The target was an ABM domain-containing protein from unclassified Acidobacteriota, possibly a single domain of it. The nanobody's site lay mainly along a helical stretch and the long loop after it.

Target sequence: MIVVMNRITVTEGREQEFEETFKNRDRAVDEAPGFIEMKVLRPLEGRTYVVMTRWQTRAAFQEWTESQAFISAHRKQPQGLAEMRPTLEIYEVFTQ

Starting nanobody: QVQLVETGGGLVQPGGSLRLSCTASGFLSDNVFMTWYRQAPGKQRELVAVILNDGSSRNYTDSVRGRFTISRDNTKNMVYLQMNSLKPEDTAVYYCNVLWFGSWGQGTQVTVSS

The two are predicted to dock like this:
Amino acid sequence: MIVVMNRITVTEGREQEFEETFKNRDRAVDEAPGFIEMKVLRPLEGRTYVVMTRWQTRAAFQEWTESQAFISAHRKQPQGLAEMRPTLEIYEVFTQ
Amino acid sequence: QVQLVETGGGLVQPGGSLRLSCTASGFLSDNVFMTWYRQAPGKQRELVAVILNDGSSRNYTDSVRGRFTISRDNTKNMVYLQMNSLKPEDTAVYYCNVLWFGSWGQGTQVTVSS
């Protein structure tokens, strides 16, 4: 079981716009084989949000990234929402 | 601060080929998605291809699948887009970027003229 974290530092003043994007998001990932859950985390301090997804296997995550649903979910990249390069972190869950 | 510079565009006949290059000045992690987007006149910028920068995953929009290949050279901090069987509808300014990053370079013009 793996967790993928995409850390996105949102441009100052654009936080509400960023949050509305995820409230209205395409839920195509919810139907991906091996997908377990998605959580979008608002920082309590600062402006770095985390988009967390949990997957049964790393292979399931890779199949999602290679799918047309992934392309459709990312077809348009919002301008100016992320002020720093997002970072992707991948973890294995060692407890449950 | 990382800047991304696109090169390799030009004028080409239908059916021709071009290779675009993306040079990064600065650090690029293996755990980022590098992308090519394109913007045709009067249209919104759209995703063309994506690679997980460690090379483990690649994807393409349907209109270019089988014709375009995204690749990376880790030793040169470069990302490439090999474009084959070019069509007039591929005419656009092409941009490379990190997925979700909000800063764009100048891009490189690709013109496919019949």

All structures and outcomes here were computed, with no affinity measurements behind them. Numbering runs sequentially along each chain, not by an antibody scheme. Mutated residues are always the binder's, and their contact partners the target's. Each variant was built on and compared with the incumbent, the best design so far.

Variant 1 combined Phe33→Leu, Thr35→Ser, Asp54→Gln and Asn59→Ile. Phe33 had rested against Thr65, Phe70 and Leu88, Asp54 had salt-bridged target Arg58, and Asn59 had hydrogen-bonded to the backbone of Thr65, Glu66 and Ser67. The calculation strongly disfavored it and found no reliable pose. Isoleucine's side chain cannot hydrogen-bond, one possible cause among several.

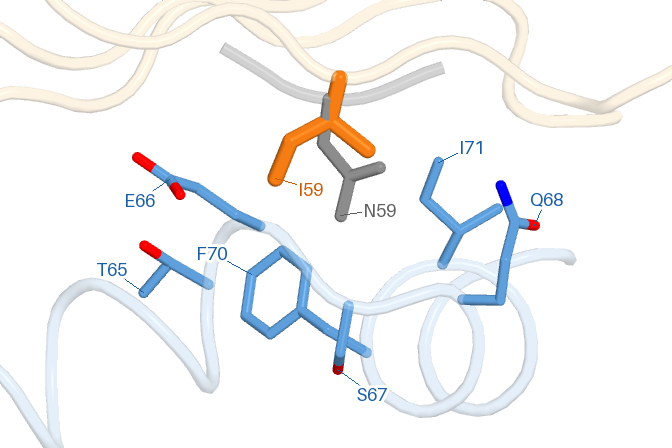
Asn59→Ile beside target Thr65 and Glu66, with the old side chain gray, the new one orange and target residues blue. Here and below, any dashes link polar atoms that lie close in one sampled model; the discussion ignores those that don't recur across predictions.

Variant 2 carried Thr35→Gly, Val50→Thr, Asn59→Thr and Leu99→Thr; Val50 had touched Phe70, and Leu99 had touched His74. It was predicted to bind worse. Of Asn59's hydrogen bonds, Thr59 kept only that to Thr65, perhaps being too short, and binder Tyr37 lost its bonds to His74 and Gln77.

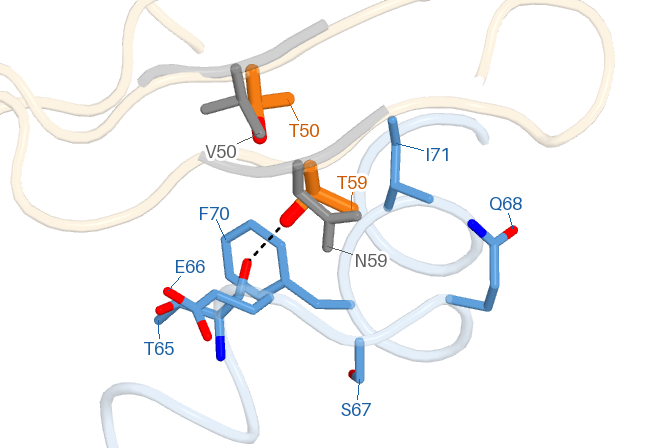
Asn59→Thr and Val50→Thr near target Thr65, Phe70 and Ile71.

Variant 3 changed CDR3 with Phe101→Leu and Gly102→Asp. Phe101 had contacted Gln77, Met84 and Arg85, while Gly102 paired backbones with Ala82. Expected affinity hardly moved. Leu101 retained Met84, and Asp102 salt-bridged Arg14, possibly offsetting the lost contacts.

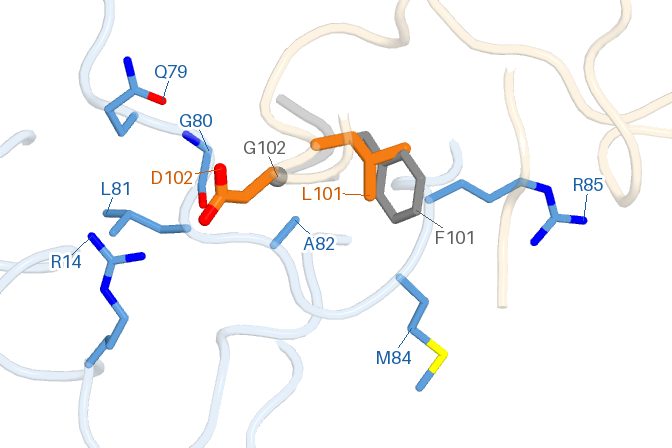
Phe101→Leu and Gly102→Asp with target Arg14, Ala82 and Met84.

In variant 4, the mutations were Leu28→Gly, Asn31→Asp, Ser56→Thr and Leu99→Ile, at residues that had met Arg85 (barely), Leu88, Gln62 and His74, respectively. The calculation had no real preference. Ile99 added Phe70, and positions 31 and 56 kept their hydrogen bonds, presumably because these used the backbone.

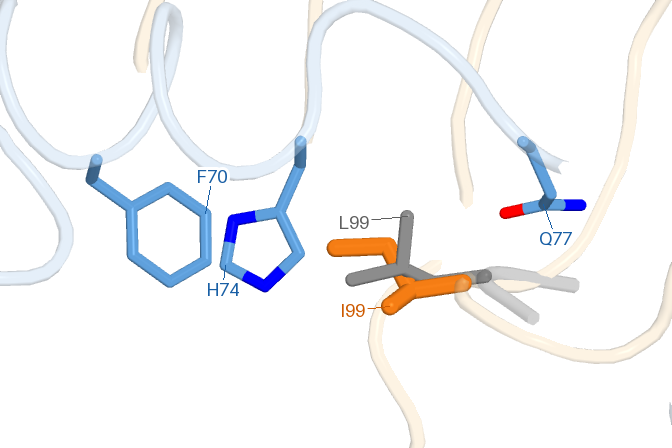
Leu99→Ile beside target Phe70 and His74.

Variant 5 introduced Leu52→Gln, Arg58→Tyr, Val98→Arg and Leu99→Tyr. The first two positions had only grazed the target; Val98 had contacted Gln77 and Arg85, and Leu99 His74. Predicted binding was far worse, and no dependable pose emerged. Placing arginine near target Arg85 may have caused repulsion.

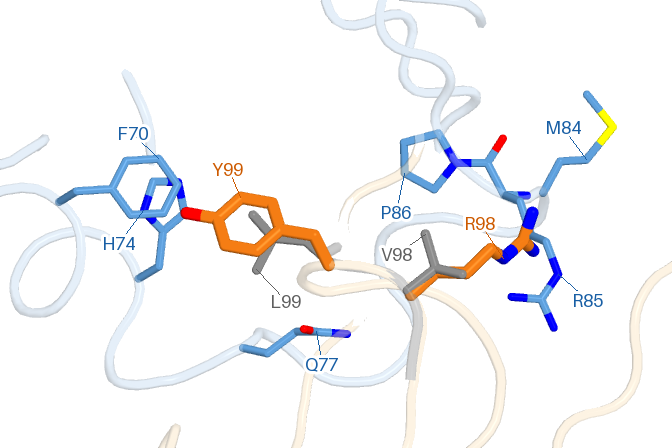
Leu99→Tyr and Val98→Arg overlaid on the earlier pose, near target His74 and Arg85.

Variant 6 paired Ser29→Asn, at a position without steady contact, with Asp54→Trp, which removed the salt bridge to target Arg58. The pair was expected to enhance affinity and was carried forward as the incumbent. Trp54 lay against Arg58, Phe61 and Ile90, whereas Asn29 merely brushed Thr87. Covering nonpolar surface with an indole ring seemed the likelier contribution, though neither mutation was tested alone.

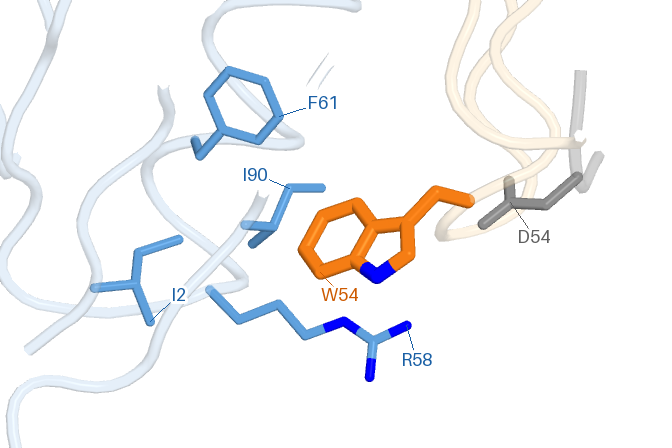
Asp54→Trp with target Arg58, Phe61 and Ile90, the old binder overlaid on the new pose.

Variant 7 made Val32→Thr, Trp54→Asp, Trp100→Phe and Gly102→Asp. Val32 had touched Thr87, and Trp100 had nestled among Ile8, Phe18 and Phe22. This set was disfavored by the calculation. Asp54 regained its salt bridge but gave up Phe61 and Ile90, while Phe100 reached Ile8 and His74 but neither phenylalanine. Reduced hydrophobic contact at either site could explain it.

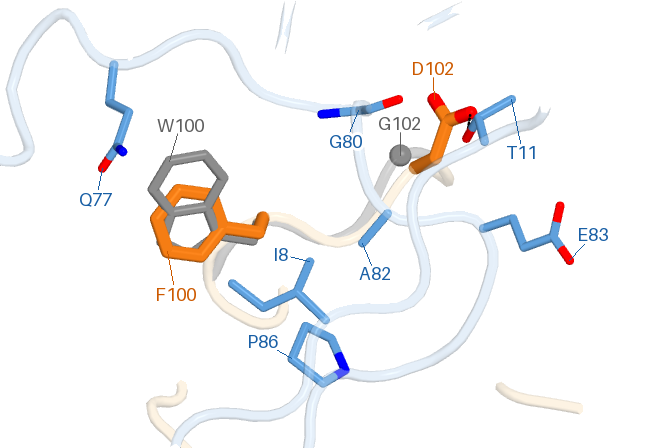
Trp100→Phe and Gly102→Asp near target Ile8, Thr11 and Ala82.

Variant 8 comprised Trp54→Ile, Ser57→His, Leu99→Thr and Phe101→Trp. Ser57 had hydrogen-bonded to Thr65, and Phe101 had lain along Glu83, Met84 and Arg85. The mutations were expected to reduce affinity. Trp101 moved onto Ile8, Phe18 and Phe22, binder Trp100 lost Ile8, and Ile54 scarcely reached target Arg58. The adjacent tryptophans may have competed for one patch.

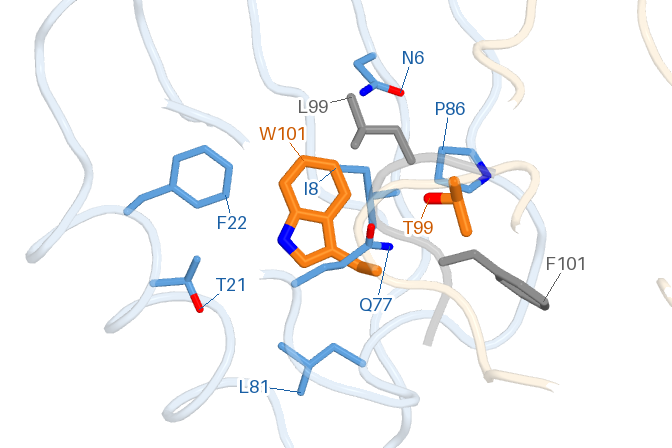
Phe101→Trp and Leu99→Thr near target Ile8, Phe22 and Pro86, the old binder overlaid on the new pose.

Ser57→Arg and Gly102→Phe, in variant 9, replaced residues hydrogen-bonded to Thr65 and Ala82. The design was predicted to bind worse. Arg57 salt-bridged Glu66 and Phe102 spread over the loop around Pro78, but both original bonds disappeared. Apparently the new contacts did not repay the losses.

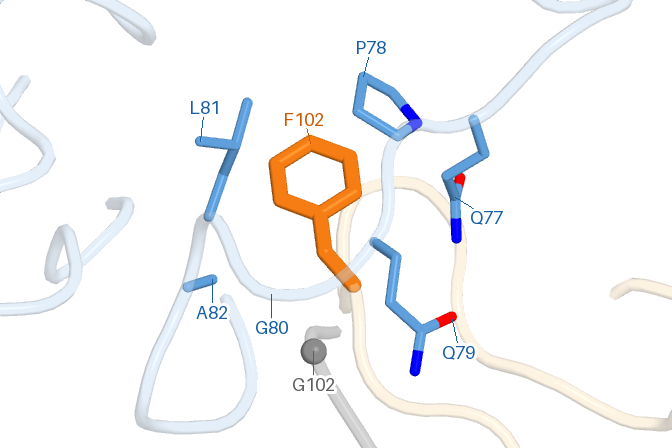
Gly102→Phe against target Gln77 through Ala82.

Variant 10 brought Val32→Tyr, Ser56→Gln, Val98→Trp and Phe101→Asp. Apart from the peripheral Ser56, these residues had lined the target loop between Glu83 and Thr87. Predicted binding stayed about level. Asp101 largely let go, but Tyr32, Trp98 and binder Asp30 all engaged Arg85, which may have compensated.

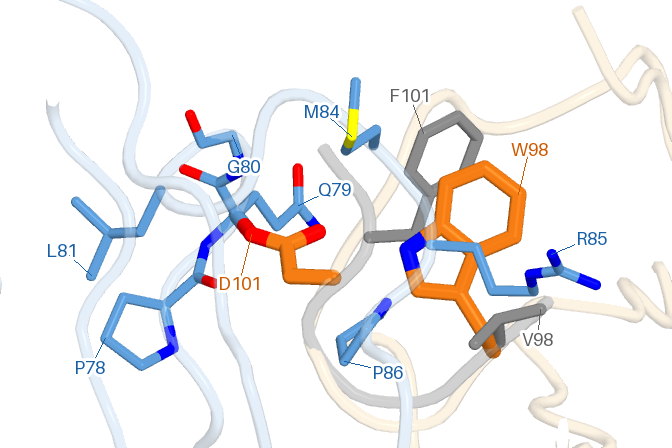
Phe101→Asp and Val98→Trp beside target Met84, Arg85 and Pro86.

Variant 11 contained Phe33→Ile, Val50→Leu, Arg58→Val and Leu99→Phe. Phe33 and Val50 had shared target Phe70, with Leu99 on His74. The calculation disfavored the combination. Leu50 and Phe99 both touched Phe70, but Ile33 kept only Leu88, suggesting that neighbors could not replace the ring at 33.

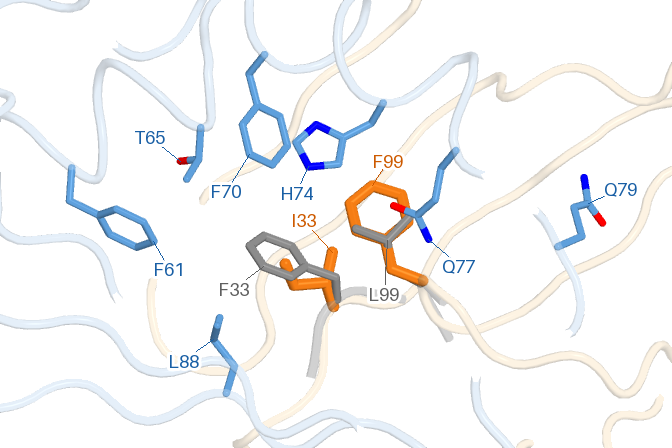
Leu99→Phe and Phe33→Ile with target Phe70, His74 and Leu88.

Variant 12 joined Asn59→Asp, at the residue gripping the target backbone from Thr65 to Ser67, with Asn97→Asp, at one lacking a steady partner. These were expected to reduce affinity sharply, and the complex could not be modelled with confidence. Aspartate matches asparagine's shape but cannot donate hydrogen bonds to carbonyls, a plausible cause, although Asp97 may also have mattered.

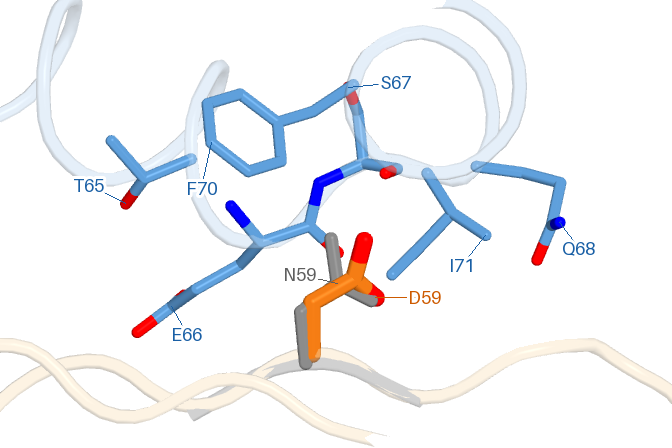
Asn59→Asp overlaid on the earlier pose, beside target Thr65, Glu66 and Ser67.

Variant 13 tested Phe33→His and Ser57→Thr, both at residues contacting Thr65. It was predicted to bind far worse. His33 retained Leu88 but lost Thr65 and Phe70, and Thr57 bonded to Gln62 instead. A smaller, more polar ring probably suited this largely nonpolar patch poorly.

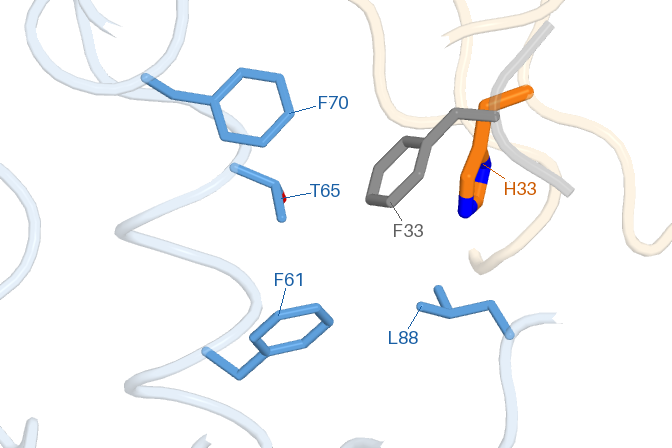
Phe33→His among target Thr65, Phe70 and Leu88.

In variant 14, Asn29→Leu and Val98→Asp altered a faint contact with Thr87 and a firmer one with Arg85. Expected affinity fell. Asp98 stayed against Arg85 without forming a salt bridge, and binder Asn31 and Leu52 lost packing with Leu88. The carboxylate may have shed water for little return.

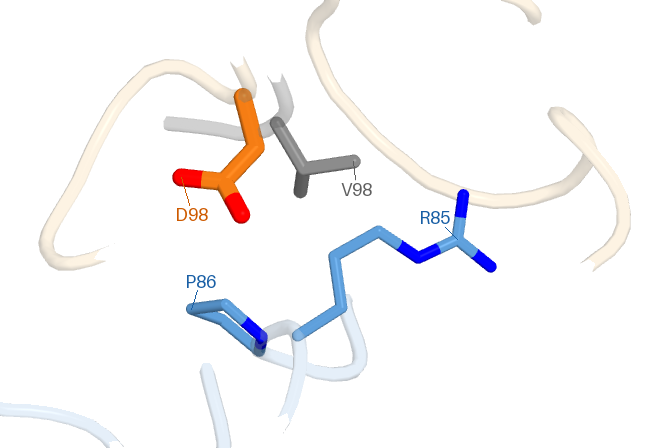
Val98→Asp beside target Arg85 and Pro86.

Variant 15 combined Leu52→Arg, Gly55→Ala, Ser56→Pro and Gly102→Ala. Leu52 had touched Phe61 and Leu88, and the glycine backbones had bonded to Gln62 and Ala82. The calculation rated it much like the incumbent. Arg52 sat near the like charge of target Arg58, Ala102 paired backbones with Gly80, and binder Asp30 salt-bridged Arg85, so gains and losses perhaps cancelled.

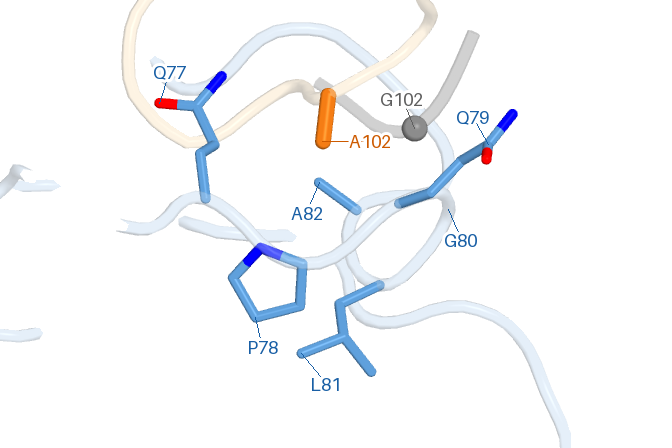
Gly102→Ala near target Gln77, Gln79 and Gly80.

Variant 16 put Asn59→Ile alongside Leu99→Val, changing the partners of the Thr65 to Ser67 backbone and of His74. It was heavily disfavored by the calculation, with no trustworthy pose. Loss of the amide at 59 was again the likely cause.

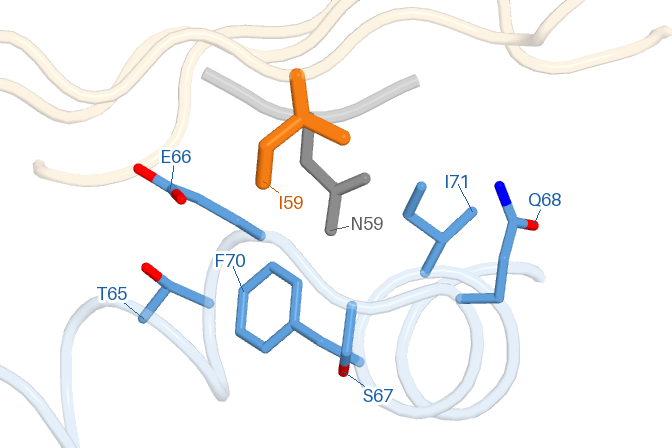
Asn59→Ile with target Thr65, Glu66 and Ser67.

Variant 17 carried Phe27→His, Arg58→Gly, Val98→Ile and Gly102→Arg. Phe27 had lacked steady contact, binder Arg58 had skimmed Glu66, Val98 had touched Arg85, and Gly102 had bonded to Ala82. It was predicted to bind better and became the incumbent. Arg102 preserved the Ala82 bond while lying against Thr11, Gly80, Ala82 and Glu83. Ile98 stayed on Arg85, which also bonded to the backbone of His27. Broader contact with this loop may have helped, but no mutation could be credited alone.

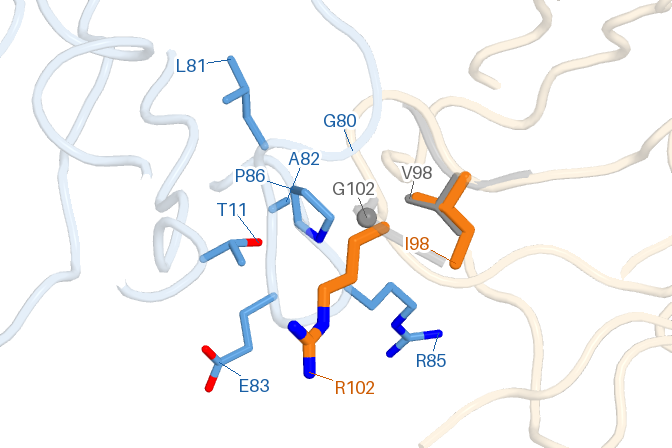
Gly102→Arg and Val98→Ile with target Thr11, Ala82, Glu83 and Arg85.

Variant 17 was the best design overall, predicted to bind better than the start. It accumulated Phe27→His, Ser29→Asn, Asp54→Trp, Arg58→Gly, Val98→Ile and Gly102→Arg.

Final sequence: QVQLVETGGGLVQPGGSLRLSCTASGHLNDNVFMTWYRQAPGKQRELVAVILNWGSSGNYTDSVRGRFTISRDNTKNMVYLQMNSLKPEDTAVYYCNILWFRSWGQGTQVTVSS

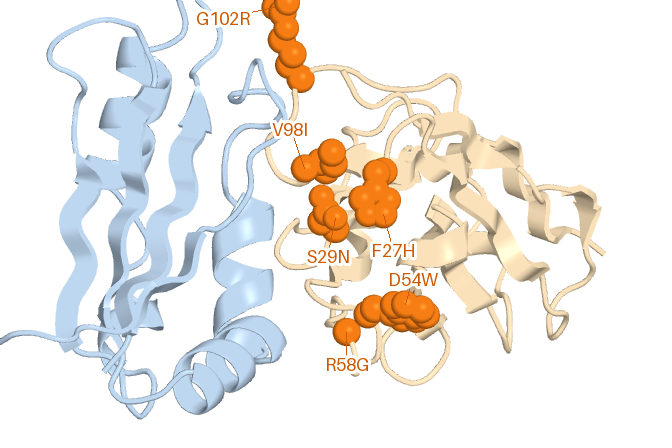
The final complex, with the target pale blue, the binder pale orange and side chains differing from the start as orange spheres.

Although mutations always came in groups, the predictions most consistently favored two binder residues: Asn59, a neutral amide bonding to the target backbone, and Phe33, a nonpolar ring against Thr65, Phe70 and Leu88. With less evidence, they favored Trp100 on Phe18 and Phe22, a hydrophobic residue at 98 beside Arg85, and Arg102 with its backbone bond to Ala82 intact. Trp54 arrived in a favored variant but made no steady contact in the final model, leaving its role uncertain. Positions 56 and 101 tolerated several changes.

The predictions argued against replacing Asn59 or Phe33, even with similar residues, and more tentatively against charge at 98, a smaller ring at 100 or a larger residue at 57. They tended to favor designs that added contacts while leaving the anchoring side chains in place.